Researcher: The target is a DUF2023 domain-containing protein from Porphyromonas, possibly a single domain of it: MGVLSHLTYEYHKKLRSLALYTFHSSLKGEVENWLCSRHIEYILQEVTPVKYNVFFGDGPCLDVIRHIGDDKPLAEYTPEEDFMLGIMLGYDRLEQCRRYQKRVDLSREIETH

The starting design is a 91-residue minibinder: MSKQEALIIIGLLAILAIERFANPDKTDFKEVDKLTEELLKSEDKDLKEIGKETQEFMQKLEKQSKSLSSSEIIRIILDFYFDLLRKYFSQ

The two are predicted to dock like this:
Amino acid sequence: MGVLSHLTYEYHKKLRSLALYTFHSSLKGEVENWLCSRHIEYILQEVTPVKYNVFFGDGPCLDVIRHIGDDKPLAEYTPEEDFMLGIMLGYDRLEQCRRYQKRVDLSREIETH
Amino acid sequence: MSKQEALIIIGLLAILAIERFANPDKTDFKEVDKLTEELLKSEDKDLKEIGKETQEFMQKLEKQSKSLSSSEIIRIILDFYFDLLRKYFSQ
């Protein structure tokens, strides 16, 4: 729960608008109680039977996740969707640009074979 | 301005647009104007056009937003910026 505590601190301090935390399914109840008791809005996503993602943060950012599809695996995001997520999460912006171009190039190569 | 810097600016403009219409009291529109002006100052014709398209989009959205739900506004913003990325950066 150290990572969740740190992400929550950053969110409360306005250092981030959206957080993504990945955890073992045995912690589901604990994670939900942590966020609910702090009145933090969130979206849970089951990745596998033993692995969950939780998105939490500002309502508008969560609305973007819902628009993309809150049940869509991150691996199925389009390059544009993945890029937008990376920017919202505050990841290294230059790396997100390189990632976008790589994903676009891979998509083109697959379709032309 | 590099292609990667332009991508960063477009991503930031999309986020600022989303925050503008969700939290209008706290969003500083000077940053939107500053980022858009950097595109308009570019010697690259495509980047200038992106800046112009973004300005026109934001002006139209400001007028239309009074009659739109939050969900519709999110969709309109994402559709615009995803189309912009595809048009100029994935071809």

Where do they meet?

Modeller: Binder helices 1 and 4 lie against a largely helical target surface. It has hydrophobic residues such as P60, V64, M84, I87 and M88, along with polar ones such as H67, E80 and R93. Every structure and every change in binding here is predicted, not measured.

Researcher: In the starting binder, I8 packs on target R93 and C97, L12 grazes R93, I18 rests on P60 and V64, and R75 on H67. Would I8Q/L12I/I18K/R75I disrupt binding?

Modeller: Yes, predicted binding is badly disrupted. No reliable pose emerges. Putting polar groups on hydrophobic contacts at 8 and 18 may be costly, but no single substitution can be blamed.

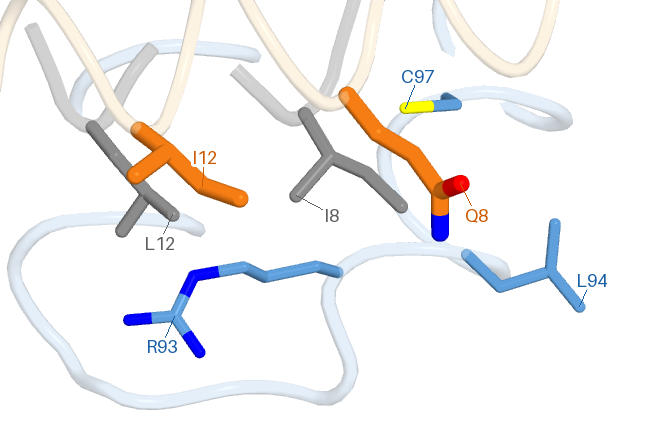
I8Q and L12I near target R93, L94 and C97, with old side chains gray, new ones orange and target residues blue. Throughout, dashed lines are the polar contacts of just the one model drawn; the text counts only contacts that most of the models share.

Researcher: Take binder I18 alone, on target P60 and V64. Would I18V be a stronger or a weaker candidate?

Modeller: Stronger, by the prediction, and it becomes the running best. Valine keeps both contacts. Being a carbon smaller, it may fit this hydrophobic patch more comfortably.

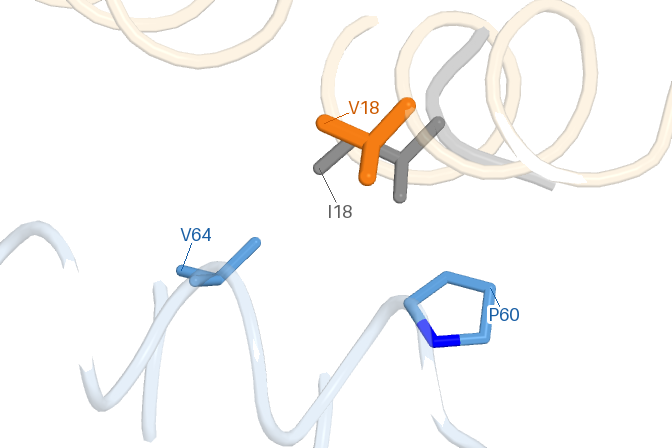
I18V beside target P60 and V64.

Researcher: Binder K26, in a loop, has no lasting target contact. Does K26D show enhanced affinity over the running best?

Modeller: No, predicted affinity is comparable, so lysine stays. Aspartate makes no steady contact either, which probably explains why reversing the charge matters little.

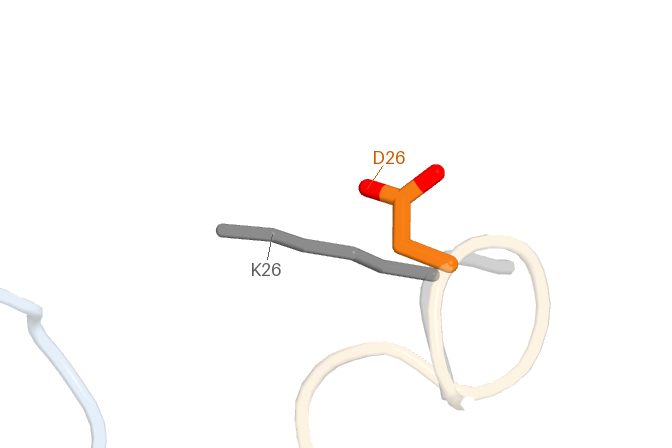
K26D, with no target residue close enough to draw.

Researcher: Binder L7, in helix 1, packs on target C97 and Y100. Say whether L7V hurts or helps.

Modeller: It hurts predicted binding greatly. Valine touches F83 and C97 but leaves Y100. Elsewhere, binder N23 replaces A22 against P60, and S90 loses V104. Valine branches close to the backbone, which suits helices poorly and may shift how the binder sits.

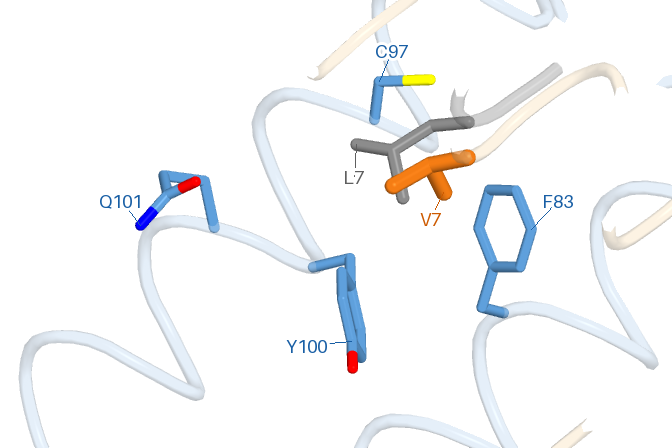
L7V among target F83, C97, Y100 and Q101.

Researcher: Besides L7 on target C97 and Y100, binder K3 brushes Q101, while L85 and R86 pack on E80, R86 with a salt bridge. Would swapping the running best for K3Q/L7R/L85F/R86I improve our hit?

Modeller: No, it is a large predicted setback, with no dependable pose. Removing the salt bridge or putting a charge at 7 could contribute, but the effects can't be separated.

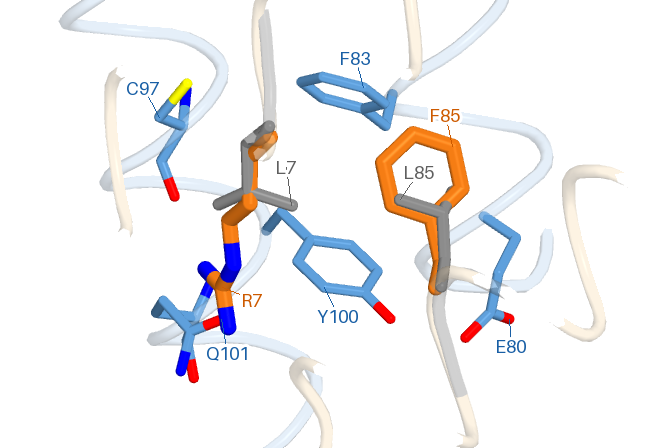
L7R and L85F, laid onto the earlier design's pose, near target E80, F83, C97 and Y100.

Researcher: In helix 1, binder I8 packs on target R93 and C97, L12 skims I87 and R93, A14 meets M84, and V18 meets P60 and V64. Is I8L/L12N/A14S/V18A expected to enhance or reduce affinity?

Modeller: To reduce it sharply. L8 keeps its contacts, and binder N12 and D79 gain hydrogen bonds to R93 and H67. However, S14 only grazes M84, A18 only grazes P60, and binder I74 loses H67. The new polar contacts plausibly fail to repay the lost packing.

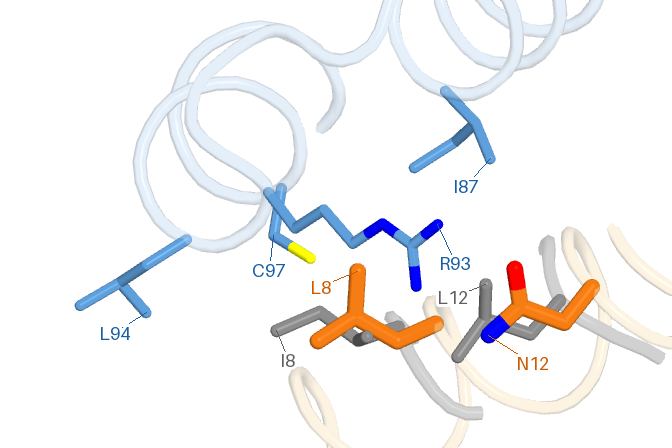
I8L and L12N near target I87, R93, L94 and C97.

Researcher: Binder Q4, early in helix 1, lies on target L94 and C97. Would Q4A disrupt binding?

Modeller: No, modelled binding looks undisturbed, and Q4 is retained. Alanine keeps only C97, suggesting the L94 contact adds little.

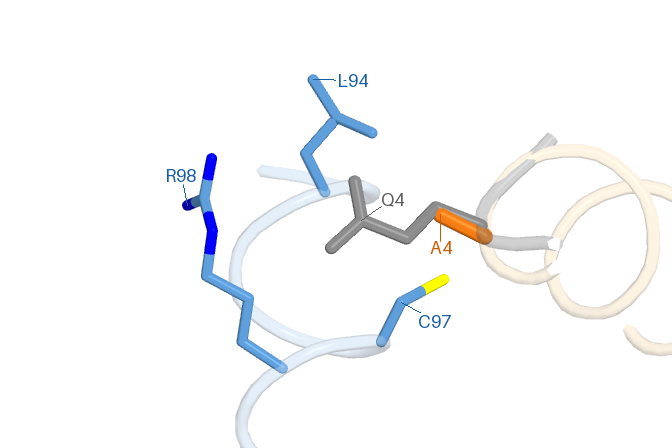
Q4A near target L94, C97 and R98.

Researcher: Binder R75, in helix 4, packs on target H67. Would R75K be a stronger or a weaker candidate?

Modeller: Stronger, the prediction suggests, and it is the new running best. Lysine keeps the positive charge and the H67 contact. Its slimmer tip may fit better, though the contacts don't explain the gain.

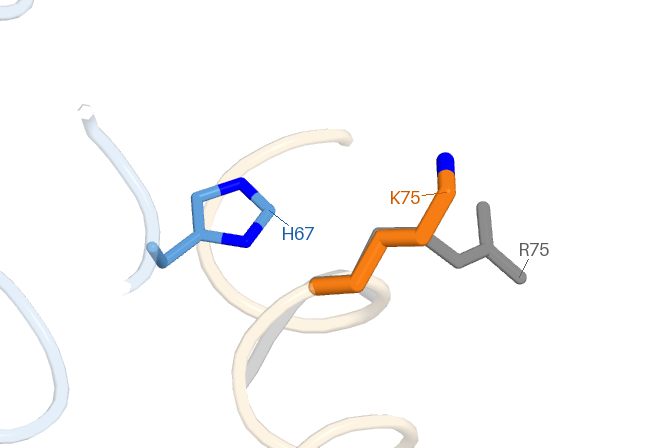
R75K beside target H67.

Researcher: Back to binder L7, on target C97 and Y100. Does L7P show enhanced affinity over the running best?

Modeller: No, predicted affinity is diminished. Proline touches F83 instead, and binder A22 loses P60. Proline lacks the backbone hydrogen that helices use for bonding, so it may distort helix 1.

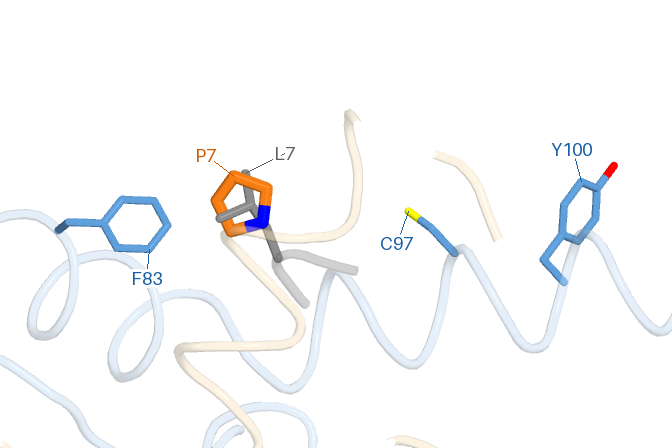
L7P near target F83, C97 and Y100.

Researcher: Binder Q59, in helix 3, makes no regular target contact. Say whether Q59K hurts or helps.

Modeller: Neither, as modelled, so glutamine stays. Lysine also finds no steady partner, so the position seems to lie outside the interface.

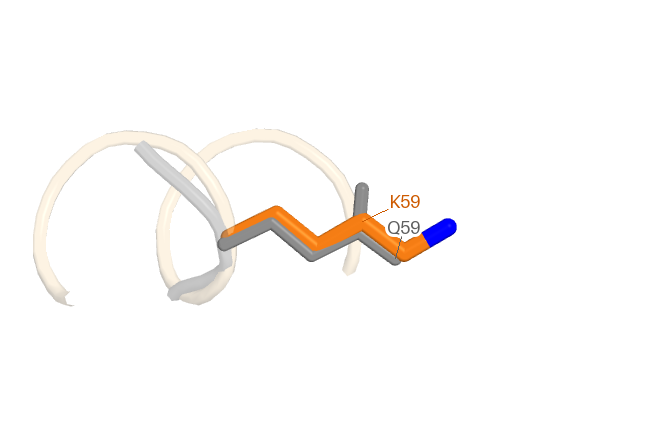
Q59K, with no target residue near enough to show.

Researcher: Binder E19, in helix 1, packs on target P60 and sits near the like charge of D58. Would switching to E19Y improve our hit?

Modeller: Yes, a predicted improvement, and it becomes the running best. Tyrosine hydrogen-bonds to D58 and packs on D58, P60 and C61. It probably relieves charge repulsion while its ring covers more surface.

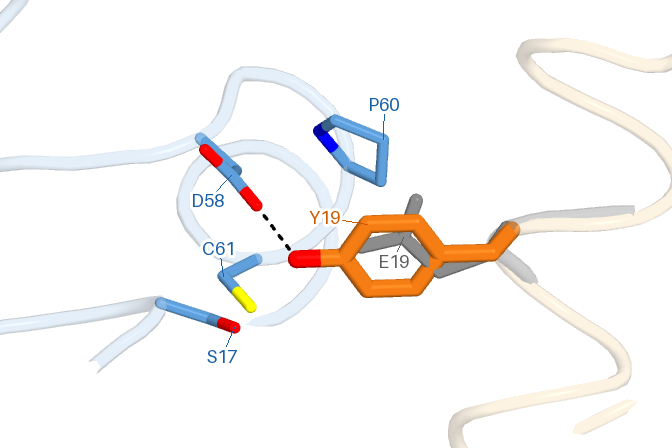
E19Y with target S17, D58, P60 and C61.

Researcher: Binder F89, late in helix 4, lightly touches target Y100 and Q101. Is F89A expected to enhance or reduce affinity?

Modeller: Neither, so it isn't adopted here. Alanine packs on Y100 and makes a backbone hydrogen bond to Q101, while binder L85 also reaches Y100. The smaller residue may allow a closer approach, but without net benefit.

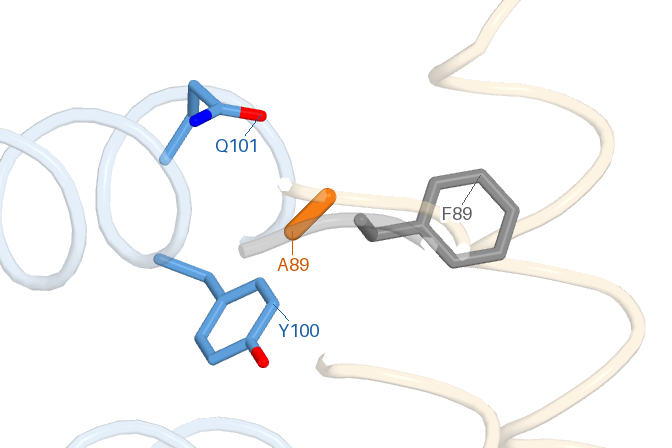
F89A beside target Y100 and Q101.

Researcher: Binder Q4 still lies on target L94 and C97. Would Q4A disrupt binding in the present running best?

Modeller: No, predicted binding is again about the same, and Q4 stays. Alanine once more holds only C97, so the longer side chain seems dispensable.

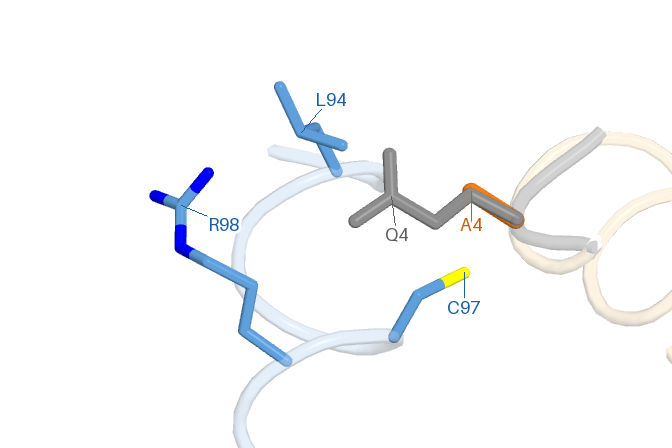
Q4A with target L94, C97 and R98.

Researcher: Binder K3 grazes target Q101, V18 packs on P60 and V64, K75 on H67, and F82 on E80, E81 and M84. Would K3S/V18I/K75I/F82I be a stronger or a weaker candidate?

Modeller: Far weaker, the prediction says, with no trustworthy pose. It undoes the favored residues at 18 and 75 and removes a broadly packed aromatic ring at 82. Any of these might contribute.

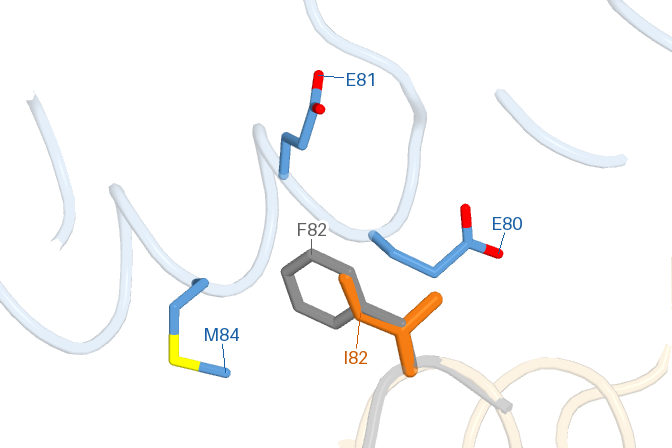
F82I, laid onto the earlier design's pose, near target E80, E81 and M84.

Researcher: Binder L12 only skims target I87 and R93. Does L12E show enhanced affinity over the running best?

Modeller: No, computed affinity is comparable, and leucine stays for now. Glutamate forms a salt bridge with R93, but the cost of shedding water from both charges may cancel the attraction.

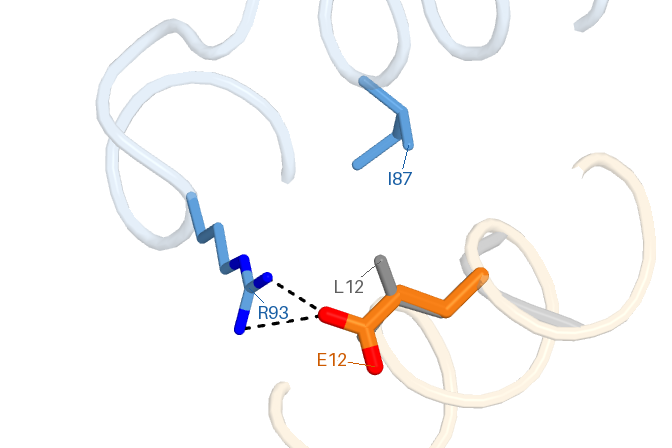
L12E near target I87 and R93.

Researcher: With binder L7 still on target C97 and Y100, say whether L7A hurts or helps.

Modeller: Neither, by the prediction, so L7 remains. Alanine gives up both contacts and touches F83. Lost bulk therefore seems an unlikely explanation for valine and proline. Helix preference fits better, since leucine and alanine both favor helices, though it doesn't explain why valine's drop is the larger.

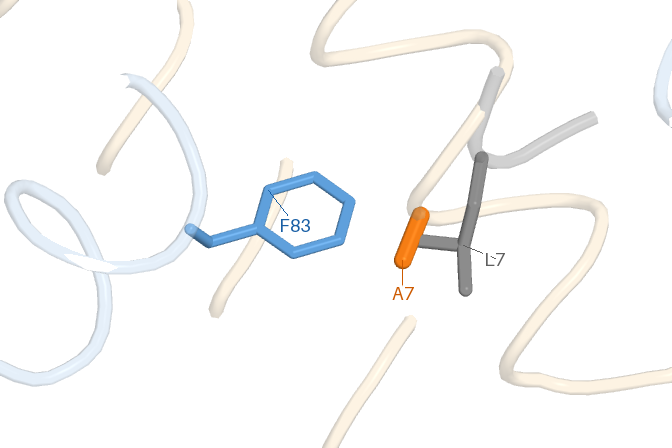
L7A beside target F83, with the old binder laid onto the new pose.

Researcher: Binder G11 brushes target F83, M84 and I87, L12 brushes I87 and R93, and F89 brushes Y100 and Q101, while S90 packs on V104. Would moving to G11A/L12E/F89A/S90N improve our hit?

Modeller: Yes, a predicted improvement, and the set joins the running best. A11 packs on F83 and I87, while E12 merely grazes I87, without its salt bridge. A89 packs on Y100 and V104, with a backbone hydrogen bond to Q101, and N90 hydrogen-bonds to R108. Binder N23 gains P60, and L85 gains Y100.

Alanine at 11 may fill a gap and steady the helix. L12E and F89A are each neutral alone, which points toward G11A, S90N or a joint effect without isolating any.

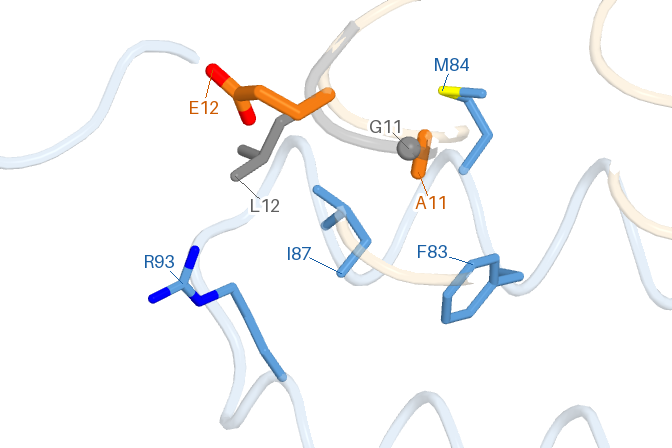
G11A and L12E near target F83, M84, I87 and R93.

Researcher: Binder L85, in helix 4, now packs on target E80, F83 and Y100. Is L85Q expected to enhance or reduce affinity?

Modeller: To reduce it, so leucine stays. Glutamine keeps F83 and Y100 but loses E80, while binder Q4 loses L94 and A14 loses M84. A polar amide probably suits these aromatic neighbors less well.

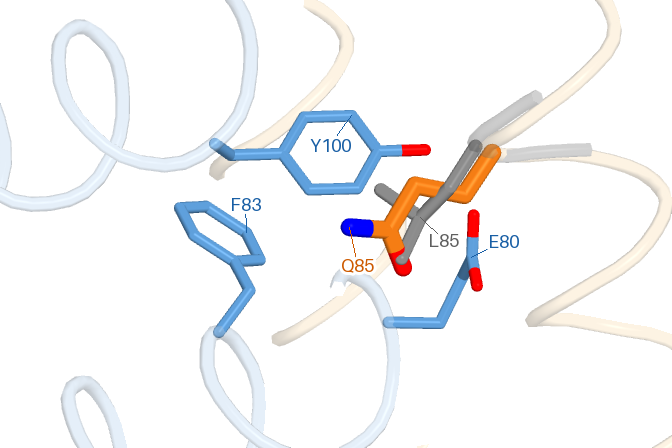
L85Q among target E80, F83 and Y100.

Researcher: Which design is best overall?

Modeller: The one carrying G11A/L12E/I18V/E19Y/R75K/F89A/S90N: MSKQEALIIIAELAILAVYRFANPDKTDFKEVDKLTEELLKSEDKDLKEIGKETQEFMQKLEKQSKSLSSSEIIKIILDFYFDLLRKYANQ

It is predicted to bind far better than the start, with a confidently modelled interface.

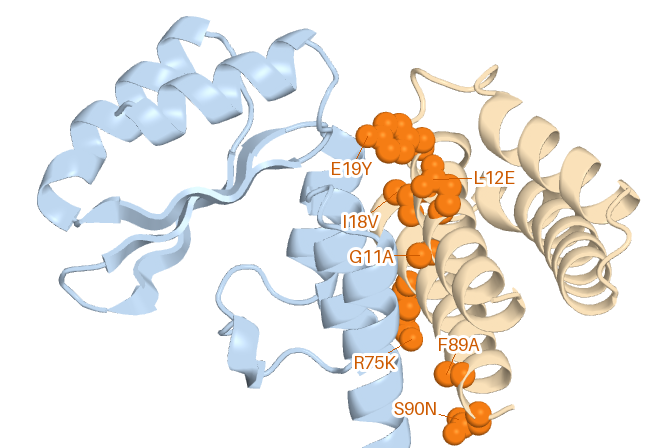
The final complex, with the target pale blue, the binder pale orange and side chains that differ from the start as orange spheres.

Researcher: What does this target want from a binder?

Modeller: The predictions favor close hydrophobic packing from helix 1. Binder A11, A14 and I15 cover the patch of target F83, M84, I87 and M88, while I8 lies on R93 and C97. Position 7 takes helix-friendly leucine or alanine, 18 prefers valine to isoleucine against P60 and V64, and 19 prefers tyrosine to an acid beside D58.

On helix 4, the favored design sets binder I74, K75 and L78 against target H67, aromatic F82 against E80, E81 and M84, and hydrophobic L85 against F83 and Y100. R86 pairs with E80, while small A89 and polar N90 reach Q101 and R108, though their separate worth is unproven.

Binder positions 4, 12, 26 and 59 look tolerant. The predictions argue against valine or proline at 7, glutamine at 85, and trading several packing contacts for polar ones.